Q: The target is an aspartyl protease family protein from Bacillaceae, possibly a single domain of it.

Target sequence: MELRVEDGLLIAKMGIEYQGKKLTLNNVLVDTGCSDSIFDTDLLAEIGLYVDYVNGMPTTMYGIGGKGEVCNQQIVNDLSIGGRVLNQFPLQLGITKDSYGFDGFIGLDFMMETNMVIDFSLIRSKL

Starting minibinder sequence: DDEERAKIRALLKSLLRGLKEKGITDRDEVEKAVDEFKEKFEDFFDFDDLEEFFKEELEKFIKK

Predicted starting complex, target first:
């Protein structure tokens, strides 16, 4: 994945892949202050990852300002995010693009699961 | 309100697309899935016509 800083936010460009379908996400917020990762339901549907009504469960994800966002939490297998394959991973499916302008949020759950390293020496802003 | 309806509609849309992708188009099977979803989410959305809302969305999906 490629990292950049825009307007004081850490943003990722990354690929996602599920069941042979691929999509590039250009505007994913990387936020160590978020415990849970969430991706937009419409974008996940483009790669065939849909709301699971049998094994999924409703959750409330709290964004900036304390307003809750209702998501469907479900266990995902064989989902590739940023070149990392997730198995038995509790992912939140929600409305992030229309609500916040992001394709998704990467939180601590993903960072810890993948041993993600953020190297700020590789992230540059040019005046 | 309209923001809550938009959110639940988006989640339901994802569910329904998944059923269609798997070839599950039988009315009884689709209605069962929608009822299961509705029961899980009804306490997370606060509007009076929730039952009618789900019924309308189901009918839209089945027809086109």
């Amino acid at each position: 994945m490629e990292l950049r800083v825009e307007d004081g936010l850490l943003i990722a460009k990354m690929g996602i892949e599920y069941q042979g379908k691929k999509l590039t996400l250009n505007n994913v917020l990387v936020d160590t202050g978020c415990s849970d990762s969430i991706f937009d339901t419409d974008l996940l549907a483009e790669i065939g990852l849909y709301v699971d009504y049998v094994n999924g469960m409703p959750t409330t994800m709290y964004g900036i300002g304390g307003k809750g966002e209702v998501c469907n939490q479900q266990i995902v297998n064989d989902l590739s995010i940023g070149g990392r394959v997730l198995n038995q991973f509790p992912l939140q499916l929600g409305i992030t693009k229309d609500s916040y302008g992001f394709d998704g949020f990467i939180g601590l759950d993903f960072m810890m699961e993948t041993n993600m390293v953020i190297d700020f020496s590789l992230i540059r802003s040019k005046l | 309100d309209d923001e809550e309806r938009a959110k639940i509609r988006a989640l339901l849309k994802s569910l329904l697309r998944g059923l269609k992708e798997k070839g599950i188009t039988d009315r009884d099977e689709v209605e069962k899935a929608v009822d299961e979803f509705k029961e899980k989410f009804e306490d997370f959305f606060d509007f009076d016509d929730l039952e009618e809302f789900f019924k309308e969305e189901l009918e839209k999906f089945i027809k086109k």

A: All the structures and binding outcomes here are computational estimates, and none has been measured.

Q: Is the target predicted to be bound less tightly after K7T+L15F?

A: Yes, less tightly. In the binder's first helix, K7 forms a salt bridge with target E69 and rests on I95, though it sits near the like-charged K67. Threonine trades these for a hydrogen bond to E69 and contact with V70. Binder F15 meets target V51 and Y53, as leucine does. The lost charge pair or the bulkier ring could be responsible. The starting design stays the running best.

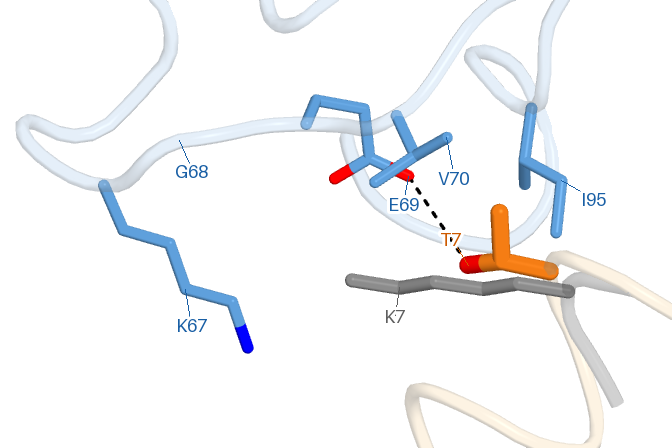
K7T near target E69, V70 and I95, with the old side chain gray, the new one orange and target residues blue. Only one of the repeated predictions is pictured each time, with dashes for its possible hydrogen bonds; the text counts only contacts that most of the models share.

Q: Is L19F+E21R predicted to make a weaker or stronger partner?

A: Weaker, it appears. Binder position 19 still lies against target Y53, and position 21 against Y50. However, the arginine puts a positive charge near the target's own K21, so repulsion is a plausible cause, though the larger F19 may contribute.

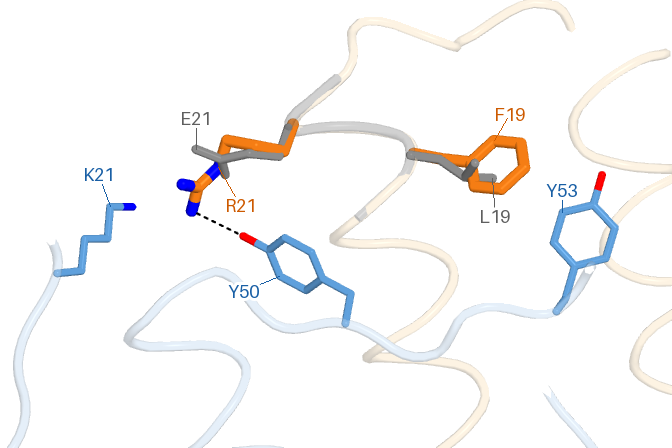
L19F+E21R beside target K21, Y50 and Y53.

Q: Up, down or flat: predicted binding after G18Y+F41N?

A: Far down, with no reliable bound arrangement. F41, in the binder's second helix, normally covers target P58, V70 and N72, while binder G18 only grazes target Y50. A small polar asparagine probably cannot replace the ring, and tyrosine may not fit where glycine sits.

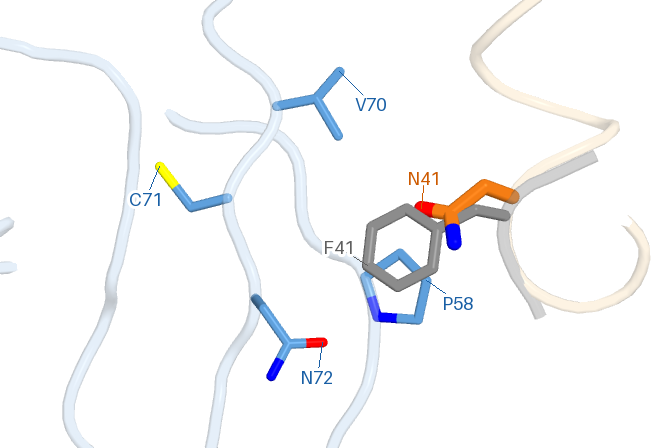
F41N with target P58, V70 and N72.

Q: With L15Q+R17F, would the modelled binder hold on more firmly?

A: No, much less firmly. Binder Q15 still touches target V51 and Y53, and F17 still touches Y50, so the contacts alone don't explain it. One possibility is that glutamine's polar amide is poorly suited to that hydrophobic patch.

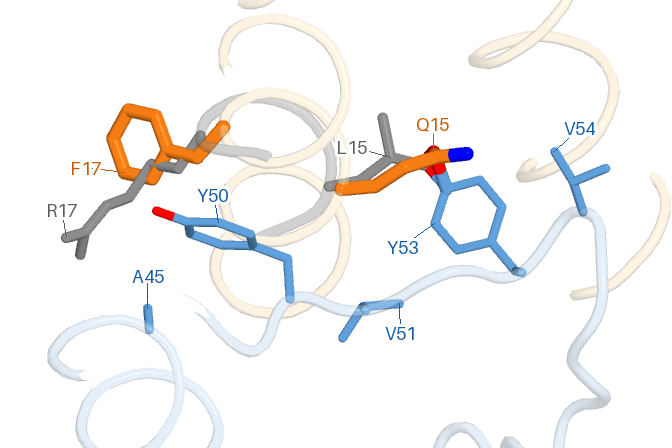
L15Q+R17F facing target Y50, V51 and Y53.

Q: Does G18V+K40V retain less predicted affinity than the running best?

A: Yes, far less, and the binder finds no convincing placement. Its K40, in the second helix, normally hydrogen-bonds to the backbone of target Y53, V54 and G56 and leans on P58. Valine's side chain cannot make those bonds. Adding bulk at binder G18 may also hurt.

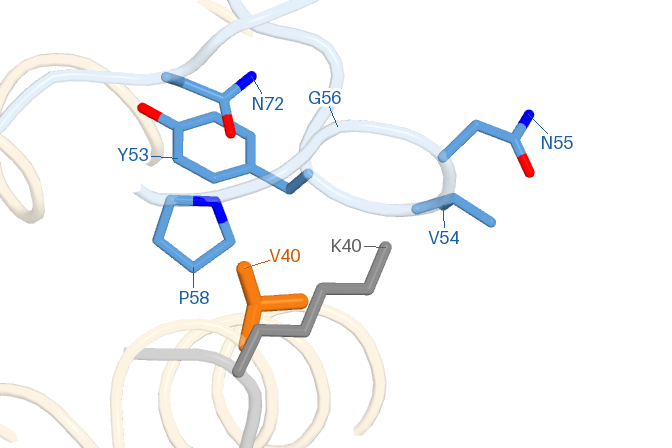
K40V near target Y53, V54, G56 and P58.

Q: Does K7M+E36D lose affinity in the predictions?

A: No, it is roughly preserved. Binder M7 gives up the salt bridge but lies along target E69, V70 and I95, so a long nonpolar chain may be a fair substitute. The shorter D36 nearly loses touch with target Y53, which binder F37 now contacts. With no clear gain, neither mutation is kept.

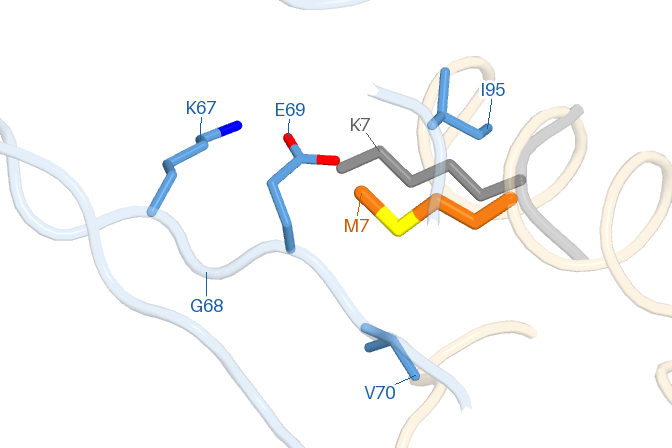
K7M alongside target E69, V70 and I95.

Q: Is the target expected to be bound less tightly after K40I+F41L?

A: Yes, much less tightly. Both new binder residues touch target P58, but I40 loses the backbone hydrogen bonds and L41 no longer reaches V70 or N72. Binder F44 also slips off target V70. Hydrophobicity alone seems insufficient here, where lysine offers a hydrogen-bonding tip and phenylalanine a broad face.

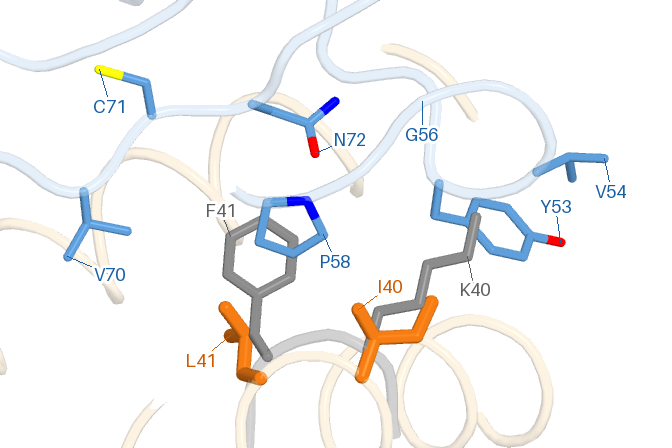
K40I+F41L with target Y53, V54, G56, P58, V70 and N72.

Q: Is L11N+S14V a weaker or stronger partner in the model?

A: Far weaker, it appears, with no dependable binding geometry. Binder L11 normally rests on target I95, and S14 hydrogen-bonds to the backbone of target V51. Valine removes that hydroxyl, while asparagine puts a polar group beside a hydrophobic surface. Either could be costly.

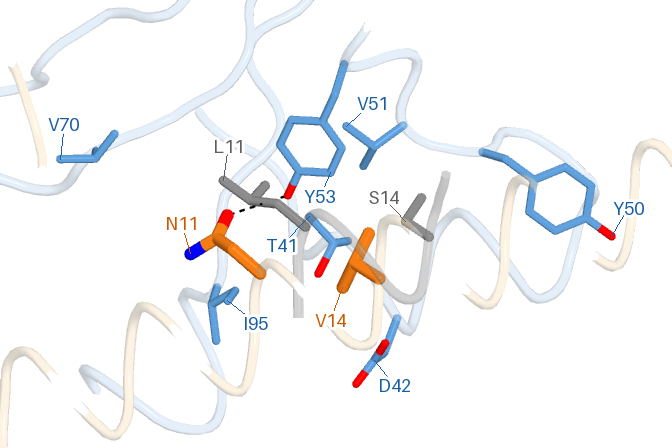
L11N+S14V near target V51 and I95.

Q: Does computed binding go up, down or stay flat after R17E+F41H?

A: Down. Binder position 17 keeps its contact with target Y50 despite the charge reversal. H41 retains target P58 but loses V70 and N72, suggesting that a smaller, more polar ring covers this patch poorly. Binder E3 also ends up near the like-charged target E69.

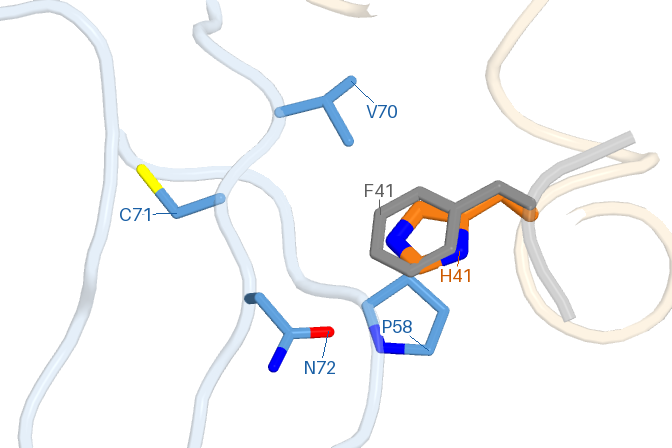
F41H beside target P58, V70 and N72.

Q: Would L11G+L15V give a firmer predicted hold?

A: No, about as firm as before. Binder G11 loses target I95 and merely brushes V51 and N72, while V15 keeps target V51 and Y53. Binder F37 gains target Y53 as F41 loses V70, which may even out. Leucine seems dispensable at binder position 11, at least in this pairing. The starting design remains the running best.

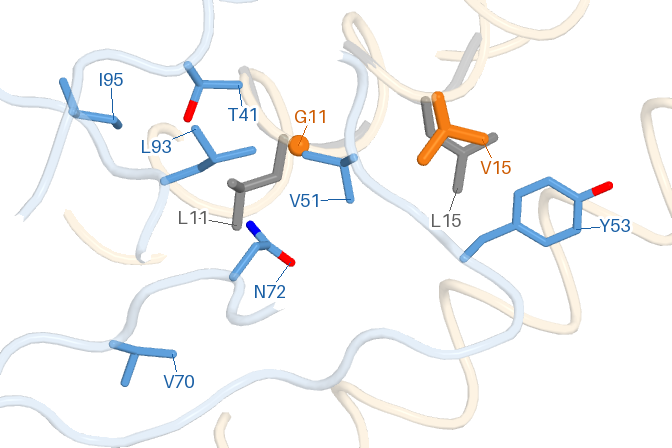
L11G+L15V near target V51, Y53, N72 and I95.

Q: Is L15M+E21A predicted to retain less affinity than the running best?

A: No, it holds more. Binder M15 keeps target V51 and Y53, A21 keeps Y50, and binder F37 joins in on Y53. Flexible methionine may settle better into the hydrophobic patch, or the small neutral alanine may suit Y50, but the effects cannot be separated. Both mutations are carried forward in the new running best.

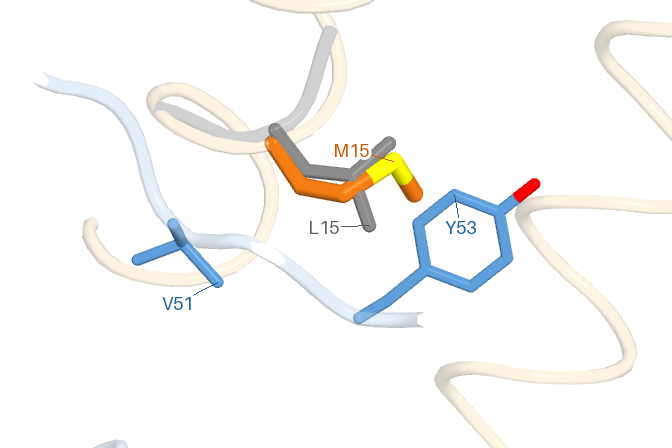
L15M against target V51 and Y53.

Q: Does adding A10T+E36I cost predicted affinity?

A: No, it gains affinity. Binder T10 keeps alanine's contact with target I95 and adds T41, which binder L11 now touches too. I36 replaces a charged side chain with a hydrophobic one against target Y53. Better packing may outweigh the loss of binder K13's salt bridge to target D42 and of F37's contact with Y53. This becomes the running best, carrying L15M+E21A+A10T+E36I.

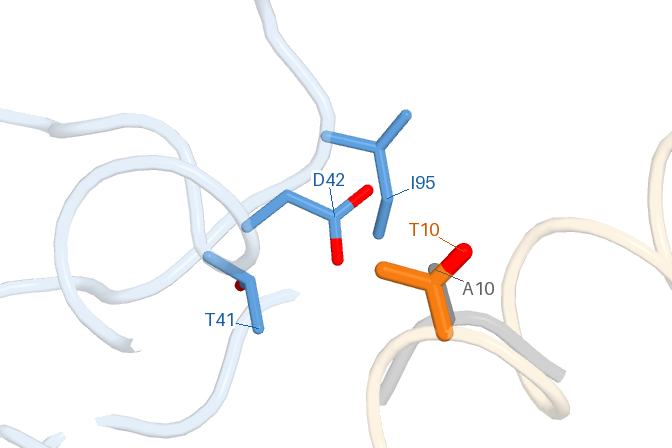
A10T next to target T41 and I95.

Q: Will the modelled target be bound less tightly after A6R+K13R?

A: No, about equally tightly. Neither original residue, both in the binder's first helix, has a lasting target contact in the running best. R6 gains a salt bridge with target D98, while R13 stays unengaged. A charge pair at the rim may add little because water competes for it. Neither mutation is kept.

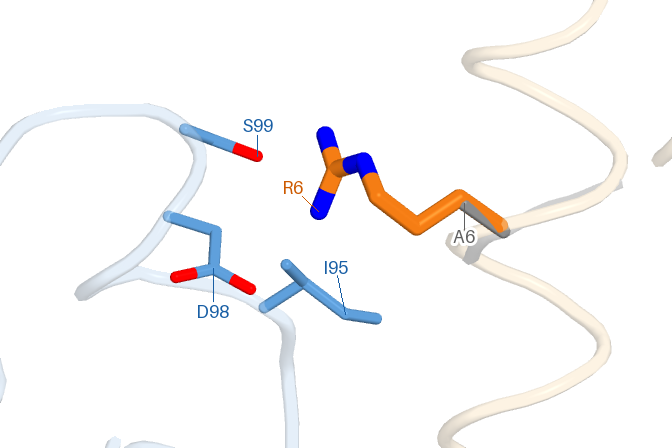
A6R near target I95, D98 and S99.

Q: Do the predictions make M15T+F44V a weaker or stronger partner?

A: Weaker, it appears. Binder F44 spans target P58, T59 and V70, whereas valine reaches only V70. Binder T15 still meets target V51 and Y53, but is shorter and more polar than methionine. Both mutations plausibly reduce hydrophobic coverage.

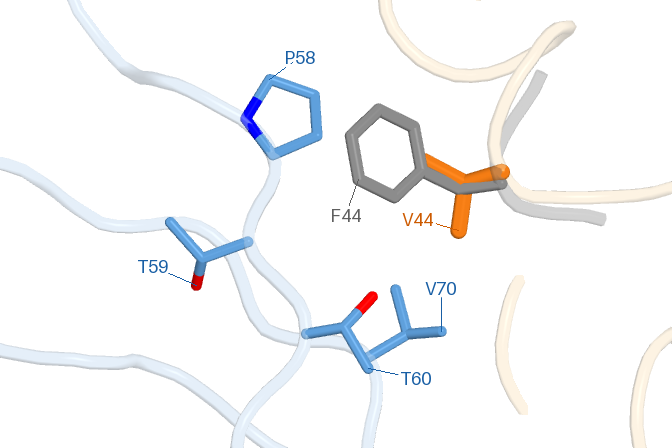
F44V with target P58, T59 and V70.

Q: Up, down or flat: expected binding after S14K+I36F?

A: Sharply down. Binder K14 gains a salt bridge with target D42 and touches T41 and I95, but abandons serine's hydrogen bond to V51. Binder F36 keeps target Y53 and adds V54. The first helix seems displaced: binder T10 and L11 leave target T41, and E4, K7 and L11 now meet V70. The new contacts apparently cannot make up for the disturbed fit.

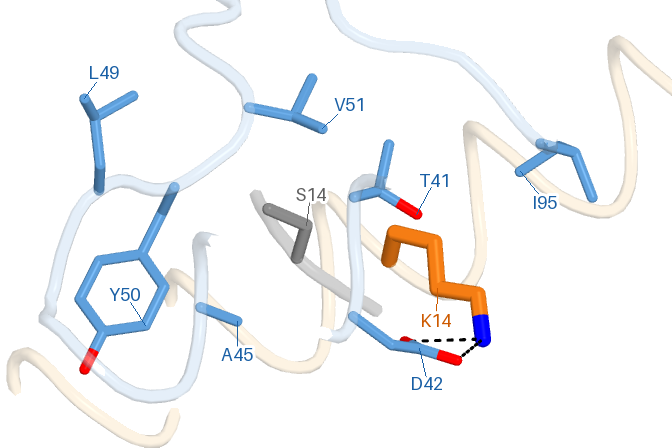
S14K among target T41, D42, V51 and I95.

Q: With S14G+F41K, would the binder be expected to grip more firmly?

A: No, far less firmly, and no trustworthy complex emerges. Glycine removes the binder's hydroxyl that bonds to target V51 and tends to loosen a helix. Lysine replaces the ring over target P58, V70 and N72 with a charged chain. Either loss could undermine the fit.

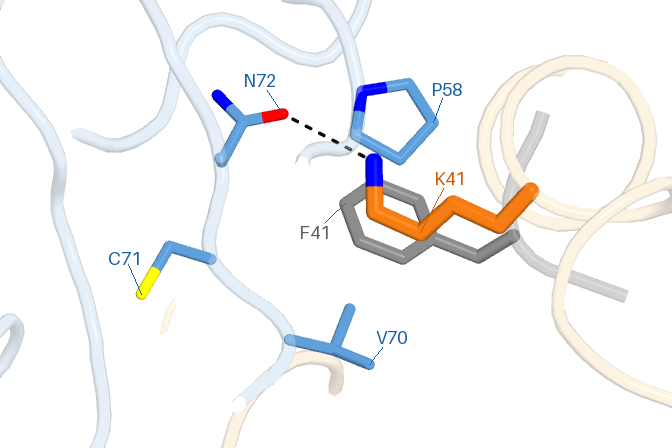
S14G+F41K, showing F41K by target P58, V70 and N72.

Q: Does K7T+M15F retain less computed affinity than the running best?

A: Yes, much less. Binder T7 keeps target I95 but loses the salt bridge to E69. F15 still contacts target V51 and Y53, yet binder L19 comes away from Y53, hinting that the rigid ring crowds this patch. The same pair of residues also fared worse in the starting design, though neither is tested alone.

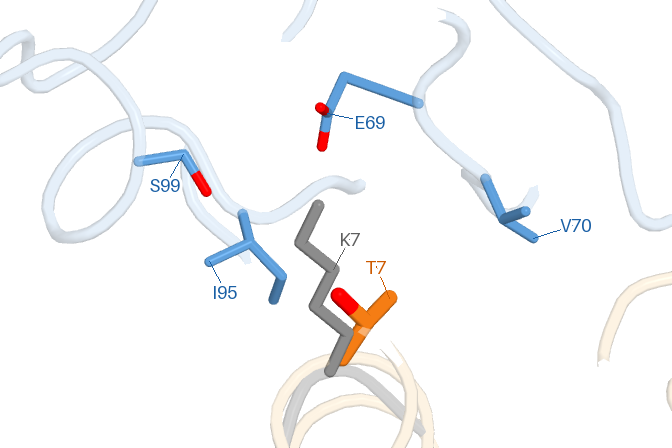
K7T near target E69, V70 and I95.

Q: Which design is best overall?

A: The one carrying A10T+L15M+E21A+E36I, which is predicted to bind far better than the starting design and has a confidently modelled interface.

Final sequence: DDEERAKIRTLLKSMLRGLKAKGITDRDEVEKAVDIFKEKFEDFFDFDDLEEFFKEELEKFIKK

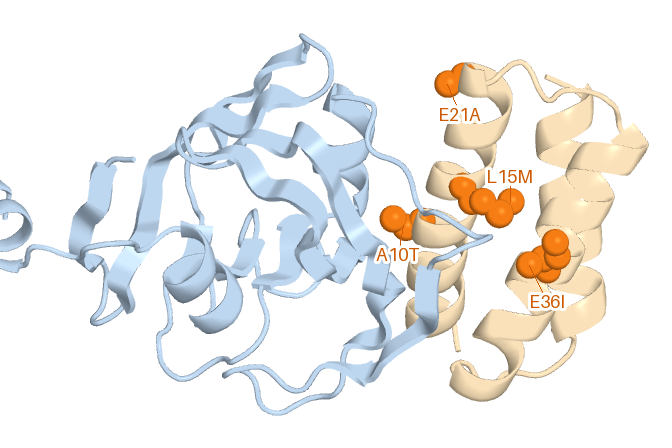
The final complex, with the target pale blue, the binder pale orange and side chains that differ from the start as orange spheres.

Q: What does this target want from a binder?

A: The predictions favor hydrophobic coverage anchored by hydrogen bonds to the target's backbone. Because mutations come in pairs, each position's preference is an inference.

Binder S14 supplies a small hydroxyl for the backbone of target V51, and K40 a long donor for that of Y53, V54 and G56. Binder F41 and F44 lay aromatic rings over the target's strands around P58 and V70. Every design that replaces any of these residues fares worse.

Around target V51 and Y53, the predictions favor nonpolar, nonaromatic side chains, with methionine at binder position 15 and isoleucine at 36. They also favor threonine at binder position 10 against target T41 and I95, alanine at 21 against Y50, and a long side chain at 7 near E69.

They count against enlarging binder G18, placing polar or aromatic residues at 15, and putting positive charge at 21 near target K21. An extra salt bridge brings no clear predicted benefit at the rim, and appears a poor trade for a backbone hydrogen bond.